# Reading a nanobody interface with a DUF2750 protein

The starting design is a 124-residue nanobody that sits against a DUF2750 domain-containing protein, touching it with all three CDR loops.

Target: MELQAKEIEAMSKKGSKDRYIYCIKRIVDSEQAWVLDDDGFALCGQNGSDKEVIMLWSAREYAANCAFDDWKDYKPKALSLDYLMNEFLPDLSKEQILVGIFPVPTLCDTPVVDAKDLLRDLEHICSEYF

Starting nanobody: QVQLQESGGGLVQAGGSLRLSCAASGRTFSLYLMGWFRQAPGKEREFVAAVTYLGKNTYYADSVKGRFTISRDNAKNTVFLQMNSLKPEDTAVYYCAGASFKRSSLGPSSFAYWGKGTQVTVSS

Structure prediction before any mutation:
């Protein structure tokens, strides 16, 4: 039985807030996050908003599981925690792009947050580790 | 942050050609999307052309297709607009624009970084 399948099944039983916290703790612990890339990072729209959303995962395999249909040519790409916090998230905030945390193909309620809020939460978790 | 600086504007006769350049500085990696907008007096700023980092996609306004060519040199962090068969209606201030991320639309709101503009004047 695959560890990814067990983790996804456990996460499917949690509320979106709990999945958010779990994912960002994994990102800090591993000191990296994952996106999908194909000459630019994958984005999608958000219902009821003109803002776009970029998706972020805690592990390569989770991002790869979402590389289908419109994203079939995308590949997982790692962002170091340092780059994520110091350049990537500030850039997203400036460009008014929201962050979706740990999309799972079988779930429809992906947590979506402002990049500034994610940065603040990551800074808080980092203060507990360092 | 990123700074964008245009050059290459000027006066040219109708039917002539002009090449604009835009250099990006102040960042350790290239912008995903770079492009050009233009604004004629009394009109809204309009999209002209854009190109992705690896050049897999190029975009052109219908009014310039076949006459203008966008390209970029990532080693120099520079984007170019080759403008051929220029018409008086191409007269405008041309603005370099950039975005760090892929966007679903190419309106001005999709671009975070802007140059100060360079004047292009096409005389008849």
């Amino acid at each position: 039985m695959e560890l990814q399948a067990k983790e996804i099944e456990a996460m499917s039983k949690k509320g979106s807030k709990d999945r958010y916290i779990y994912c960002i703790k994994r990102i800090v612990d591993s000191e990296q996050a994952w996106v999908l890339d194909d000459d630019g990072f994958a984005l999608c729209g958000q219902n009821g908003s003109d803002k776009e959303v970029i998706m972020l995962w805690s592990a390569r395999e989770y991002a790869a599981n979402c590389a289908f249909d419109d994203w079939k040519d995308y590949k997982p790409k790692a962002l170091s925690l340092d780059y994520l916090m110091n350049e990537f998230l500030p850039d997203l905030s400036k460009e008014q792009i929201l962050v979706g945390i740990f999309p799972v193909p079988t779930l429809c309620d992906t947590p979506v947050v402002d990049a500034k809020d994610l940065l603040r939460d990551l800074e808080h978790i980092c203060s507990e580790y360092f | 942050q990123v700074q964008l600086q245009e050059s290459g504007g000027g006066l040219v006769q109708a039917g002539g050609s002009l090449r604009l350049s835009c250099a990006a500085s102040g960042r350790t990696f290239s912008l995903y999307l770079m492009g050009w907008f233009r604004q004629a007096p009394g009109k809204e700023r309009e999209f002209v052309a854009a190109v992705t980092y690896l050049g897999k996609n190029t975009y052109y306004a219908d009014s310039v297709k076949g006459r203008f060519t966008i390209s970029r040199d990532n080693a120099k962090n520079t984007v170019f607009l080759q403008m051929n068969s220029l018409k008086p209606e191409d007269t405008a201030v041309y603005y370099c624009a950039g975005a760090s991320f892929k966007r679903s639309s190419l309106g001005p709101s999709s671009f975070a970084y802007w140059g100060k503009g360079t004047q292009v004047t096409v005389s008849s």

Numbering is sequential along each chain, with no antibody scheme applied. All structures and binding effects are computed; none is measured.

The binder's CDR2 meets the acidic target loop at Asp38 and Asp39. In CDR3, Phe101 lies among target Phe41, Phe88, Leu92 and Ile97, while Arg103 forms salt bridges with target Glu52 and Glu95. In CDR1, Arg27 pairs with target Asp91. Each round alters the parent, meaning the best design so far. Changed positions always belong to the binder.

## The acidic loop and its surroundings

Round 1. If we introduce R27S + Y32F, should we expect the binder to improve?

Prediction: No, expect a decline. In the parent, Arg27 pairs with target Asp91, and Tyr32 rests against target Asp39 and Gly40. The variant cannot be placed reliably, so its contacts are unknown. Losing the charge or the hydroxyl could be responsible.

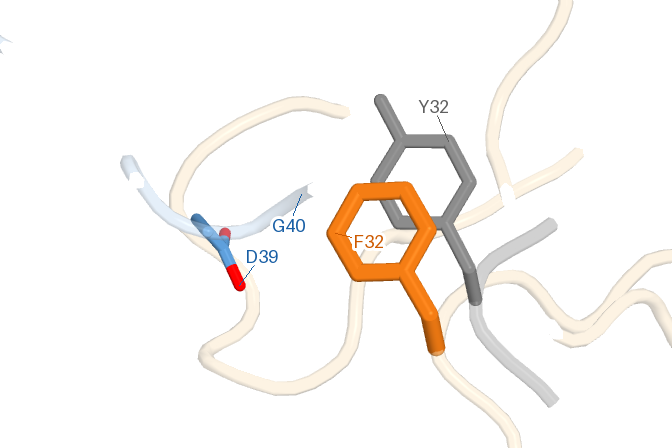
Y32F beside target Asp39 and Gly40, with the old side chain gray, the new one orange and target residues blue. Only one of the repeated predictions is pictured each time, with dashes for its possible hydrogen bonds; some don't hold up in repeat predictions, and the text doesn't count them.

Round 2. Does L54T + K102R + A112K hurt binding?

Prediction: Yes, it hurts. The parent's Leu54 lies against target Asp39, Lys102 hydrogen-bonds to target Tyr74, and Ala112 touches target Glu95. No dependable pose emerges to show which change matters.

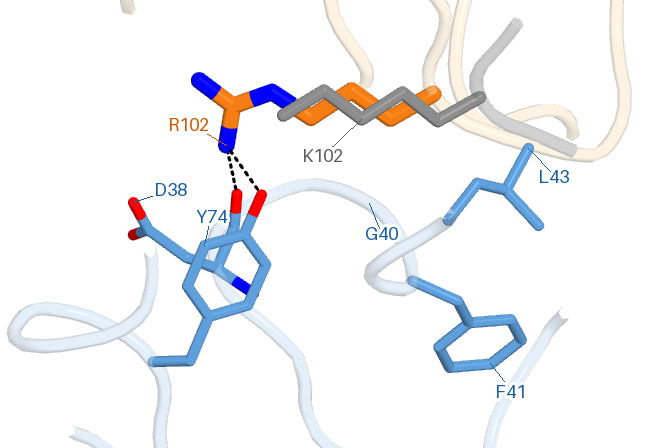
K102R with target Asp38, Gly40, Phe41, Leu43 and Tyr74.

Round 3. How does L54I + A112G + Y113V change affinity?

Prediction: It probably lowers it. The variant's position is uncertain, but the smaller Gly112 and Val113 may give up the parent's contacts with target Glu95 and Lys94. Ile54 also puts a branch near the backbone that bonds to target Asp39.

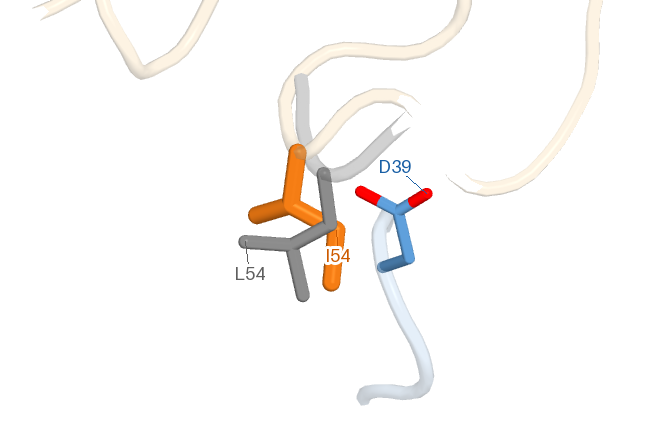
L54I near target Asp39, with the variant laid onto the parent's pose.

Round 4. How does T52F + F101L fare against the parent?

Prediction: It fares worse, with no settled pose. Phenylalanine cannot reproduce Thr52's hydrogen bond to target Asp39, and leucine may underfill the hydrophobic patch that Phe101 covers.

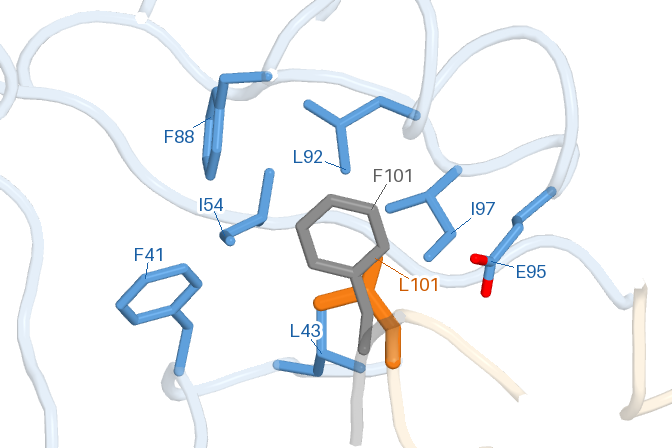
F101L, overlaid on the parent's pose, among target Phe41, Leu43, Ile54, Phe88, Leu92, Glu95 and Ile97.

Round 5. Is L54Y + S104A a help, a hindrance or neither?

Prediction: A hindrance. Tyr54 brings a bulky ring to where leucine meets target Asp39, and Ala104 lacks the hydroxyl that bonds to target Glu52. Without a trustworthy pose, the cause stays open. The starting design remains the parent.

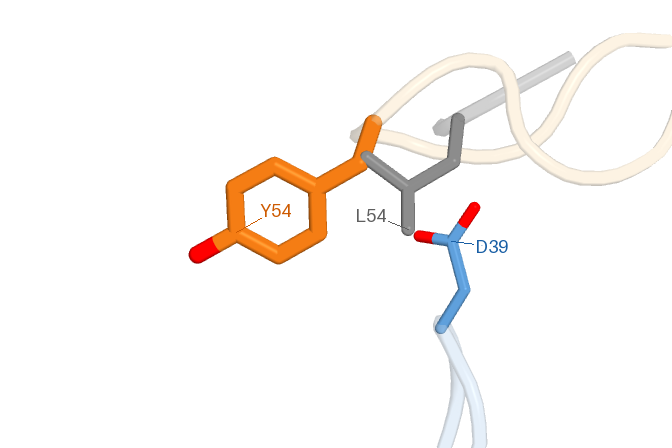
L54Y beside target Asp39.

## The helical face and neighboring loops

Round 6. Should we expect F29Y + N57H + S104T to improve the binder?

Prediction: Yes, improvement is expected. Where Asn57 has no lasting contact, His57 hydrogen-bonds to the side chain and backbone of target Asp38. Thr104 keeps serine's bonds to target Glu52 and adds packing there. Tyr29 leaves target Tyr83 and only grazes target Glu87, which now pairs with binder Arg27. Any of these could contribute, and all three changes enter the parent.

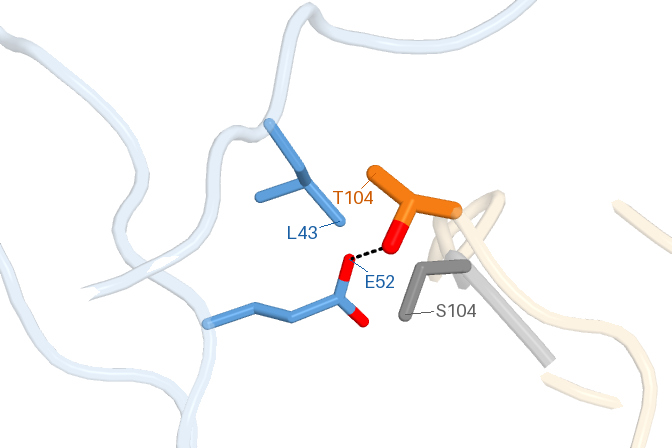
S104T with target Leu43 and Glu52.

Round 7. Does R27L + F101M + Y113T hurt binding?

Prediction: Yes, badly, and the variant finds no reliable placement. Leucine cannot keep Arg27's salt bridges to target Glu87 and Asp91. Flexible methionine replaces the ring in the hydrophobic patch, and threonine may fall short of target Lys94, which Tyr113 reaches.

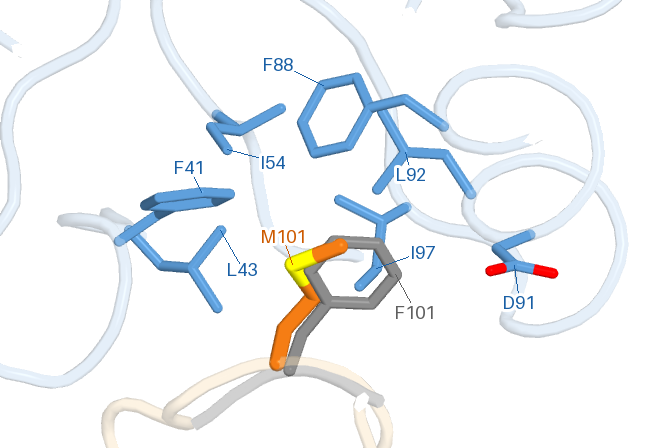
F101M among target Phe41, Leu43, Ile54, Phe88, Asp91, Leu92 and Ile97.

Round 8. How does K56R + F101R change affinity?

Prediction: It probably lowers it sharply. Arg56 retains the charge that Lys56 offers target Asp38, whereas Arg101 brings a charge toward target Phe88, Leu92 and Ile97. Burying that charge is the likelier problem, though no credible pose confirms it.

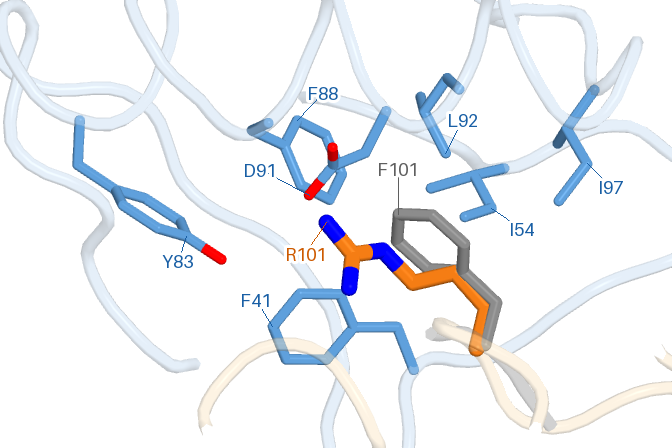
F101R among target Phe41, Ile54, Tyr83, Phe88, Asp91, Leu92 and Ile97.

Round 9. How does Y32P + G55D + R103T compare with the parent?

Prediction: It fares far worse, and its placement is unresolved. Pro32 removes a ring that now touches target Phe41. Asp55 puts negative charge where glycine's backbone bonds to target Asp39, and Thr103 cannot form arginine's salt bridges to target Glu52 and Glu95. Each could be costly.

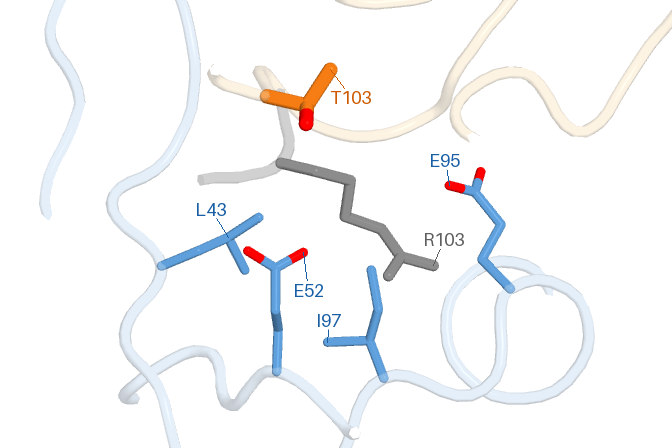
R103T with target Leu43, Glu52, Glu95 and Ile97.

Round 10. What is the verdict on R27E + Y29F: help, hindrance or neither?

Prediction: A hindrance. Neither new residue keeps a stable hold on the target. Reversing the charge at 27 removes the salt bridges to target Glu87 and Asp91 and may invite repulsion. New contacts elsewhere, including binder Leu31 against target Tyr83, apparently do not compensate. The round 6 design stays the parent.

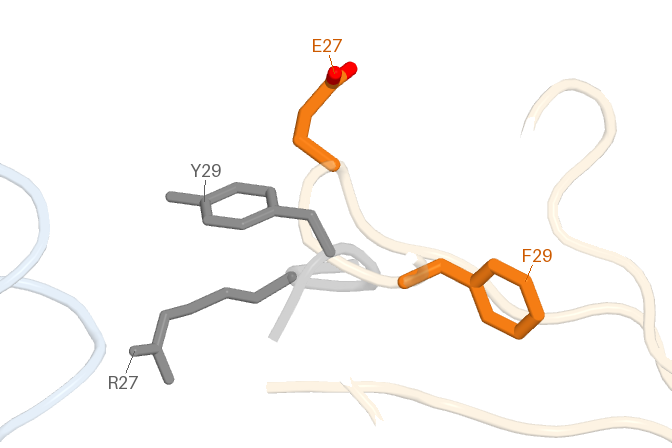
R27E + Y29F, with the parent laid onto the new pose and no target residue near enough to draw.

## Between target Asp38 and Glu52

Round 11. If we introduce A99S + K102R + S105Q, should the binder improve?

Prediction: Yes, expect improvement. Ser99 turns a faint contact with target Glu95 into a hydrogen bond. Lys102 only brushes its neighbors in this parent, but Arg102 bonds to target Asp38 and Tyr74 and lies against target Gly40, plausibly because its guanidinium can serve several partners. Gln105 just reaches target Asp50 and Glu52. K102R also appears in round 2, so accompanying changes or background matter. All three carry forward.

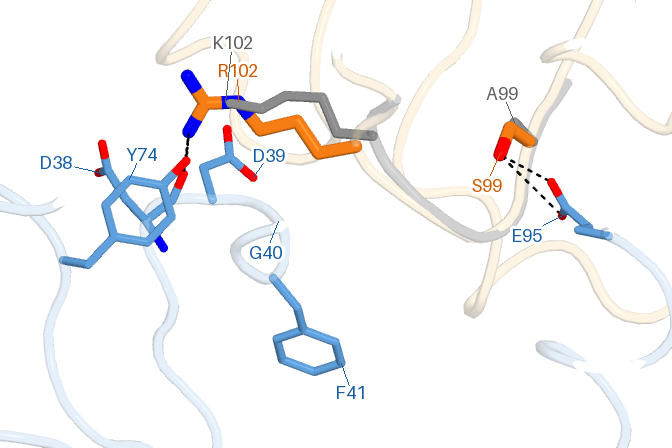
K102R + A99S with target Asp38, Asp39, Gly40, Phe41, Tyr74 and Glu95.

Round 12. Does R102K + R103Q hurt binding?

Prediction: Yes, severely. Lys102 keeps target Gly40 and Tyr74 but loses Asp38. Gln103 hydrogen-bonds to target Glu95, yet gives up the salt bridges and the contact with target Ile97. A neutral amide seems a poor substitute among these carboxylates, although the two changes are not separated.

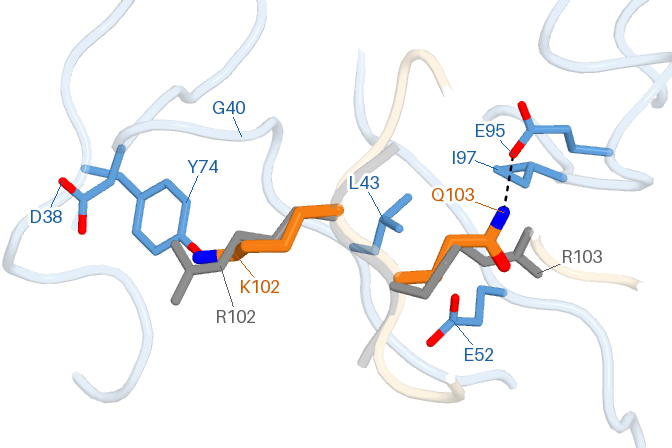
R102K + R103Q with target Asp38, Gly40, Leu43, Glu52, Tyr74, Glu95 and Ile97.

Round 13. What does H57Q + S100Q + F101L do to affinity?

Prediction: It probably lowers it greatly. The changes disturb His57's bonds to target Asp38, Ser100's to target Glu95, and the ring in the hydrophobic patch. As with F101L in round 4, no convincing pose results, which casts suspicion on leucine without isolating it.

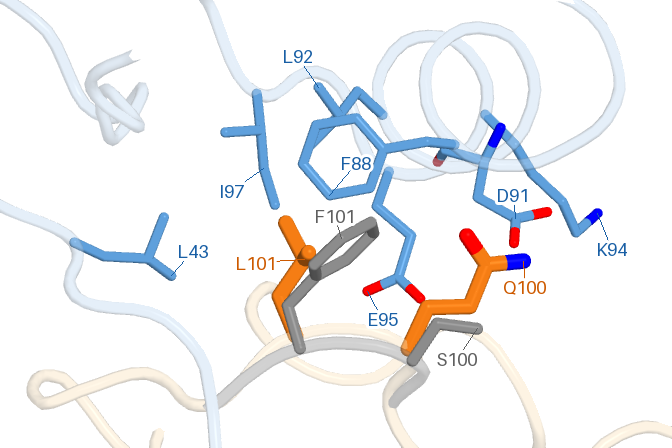
F101L + S100Q, overlaid on the parent's pose, with target Leu43, Phe88, Asp91, Leu92, Lys94, Glu95 and Ile97.

Round 14. Briefly, how does R27P + L54S fare?

Prediction: It fares much worse. Pro27 loses the salt bridges to target Glu87 and Asp91. Ser54 trades leucine's packing against target Asp39 for a side-chain hydrogen bond, while binder residues 52, 55 and 56 lose contacts with that loop. An added bond need not mean a better fit.

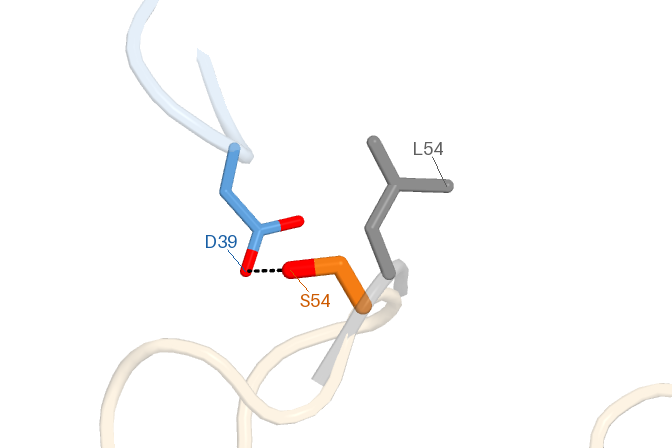
L54S beside target Asp39.

Round 15. Is R102H + T104N a help, a hindrance or neither?

Prediction: A large hindrance. The shorter, mostly neutral His102 keeps only target Gly40, losing Asp38 and Tyr74. Asn104 preserves the bonds to target Glu52 and adds one to the backbone of target Leu43, so the contacts point toward position 102. The round 11 design remains the parent.

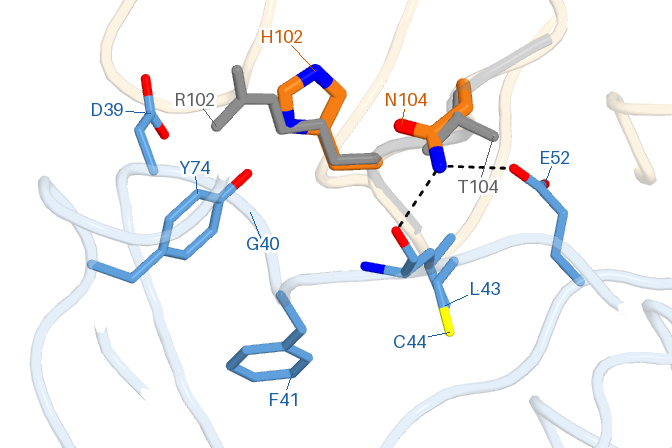
R102H + T104N with target Asp39, Gly40, Phe41, Leu43, Cys44, Glu52 and Tyr74.

## The rim of the site

Round 16. Should we expect Y32R + T52S to improve the binder?

Prediction: Yes, a large improvement is expected, though the contacts do not explain its size. Arg32 gives up tyrosine's contact with target Gly40 without finding a regular partner. Ser52 keeps the hydrogen bond to target Asp39 but loses packing. Binder Arg102 gains a bond to that residue's backbone while losing its salt bridge to target Asp38. Extra positive charge near an acidic surface may help. Both changes join the parent.

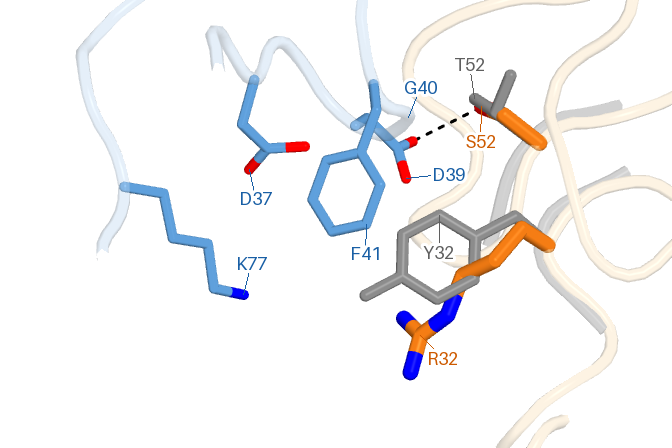
Y32R + T52S with target Asp37, Asp39, Gly40, Phe41 and Lys77.

Round 17. Does A112R + Y113W hurt binding?

Prediction: No, binding is essentially unchanged. Arg112 keeps alanine's contact with target Glu95 and adds a salt bridge to target Asp91. However, Trp113 leaves target Lys94 and merely skims Glu95, and binder Arg27 loses target Glu87. Gains and losses may cancel, and neither change is kept.

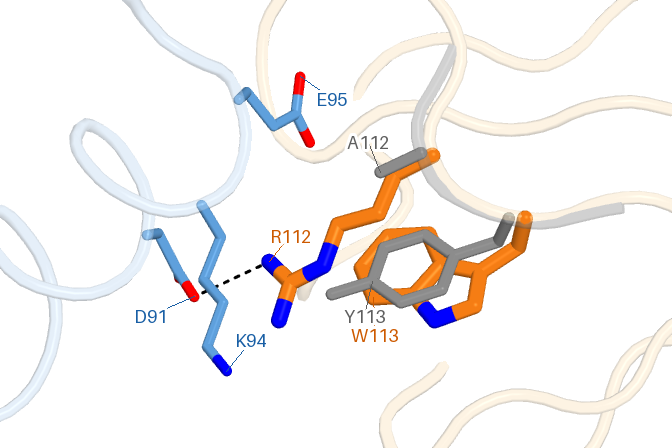
A112R + Y113W with target Asp91, Lys94 and Glu95.

Round 18. How does Y53K + T104I change affinity?

Prediction: It probably raises it. Ile104 gives up threonine's side-chain bond to target Glu52 but keeps the backbone bond and nestles against target Leu43, Cys44 and Glu52. Lys53 retains tyrosine's backbone bond to target Asp39 and adds positive charge nearby. Either the packing or the charge could help, and both changes are kept.

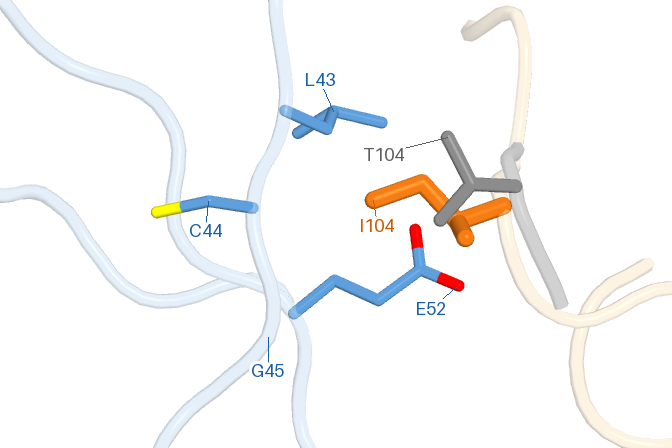
T104I with target Leu43, Cys44, Gly45 and Glu52.

## What the target wants

The round 18 design is the best overall, predicted to bind far better than the start, with a confidently modelled interface.

Final nanobody: QVQLQESGGGLVQAGGSLRLSCAASGRTYSLRLMGWFRQAPGKEREFVAAVSKLGKHTYYADSVKGRFTISRDNAKNTVFLQMNSLKPEDTAVYYCAGSSFRRIQLGPSSFAYWGKGTQVTVSS

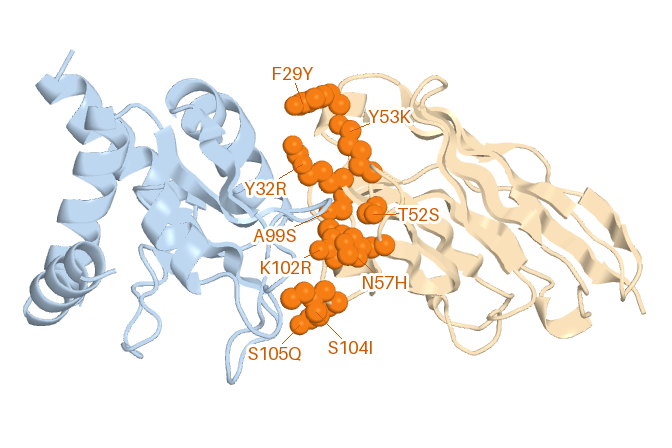
The final complex, with the target pale blue, the binder pale orange and side chains that differ from the start as orange spheres.

The predictions favor a hydrophobic anchor surrounded by positive charges and hydrogen-bond donors, although no change is tested alone. Binder Phe101 supplies the anchor against target Phe41, Phe88, Leu92 and Ile97; every variant replacing it declines. Arginine is favored at 27 for target Glu87 and Asp91, at 103 for target Glu52 and Glu95, and at 102 for the target's acidic loop and Tyr74.

Target Asp38 and Asp39 are best served by CDR2 backbone bonds, together with binder Ser52, Leu54, Lys56 and His57. Small, polar Ser99 and Ser100 suit target Glu95. Position 104 does well with branched threonine or isoleucine, so its hydroxyl appears dispensable. Arg32 and Lys53 accompany gains, perhaps through charge.

The predictions discourage acidic residues facing these carboxylates, replacing the arginines at 27, 102 or 103, and substituting Phe101 or Leu54. Enlarging positions 112 and 113 together offers no predicted benefit.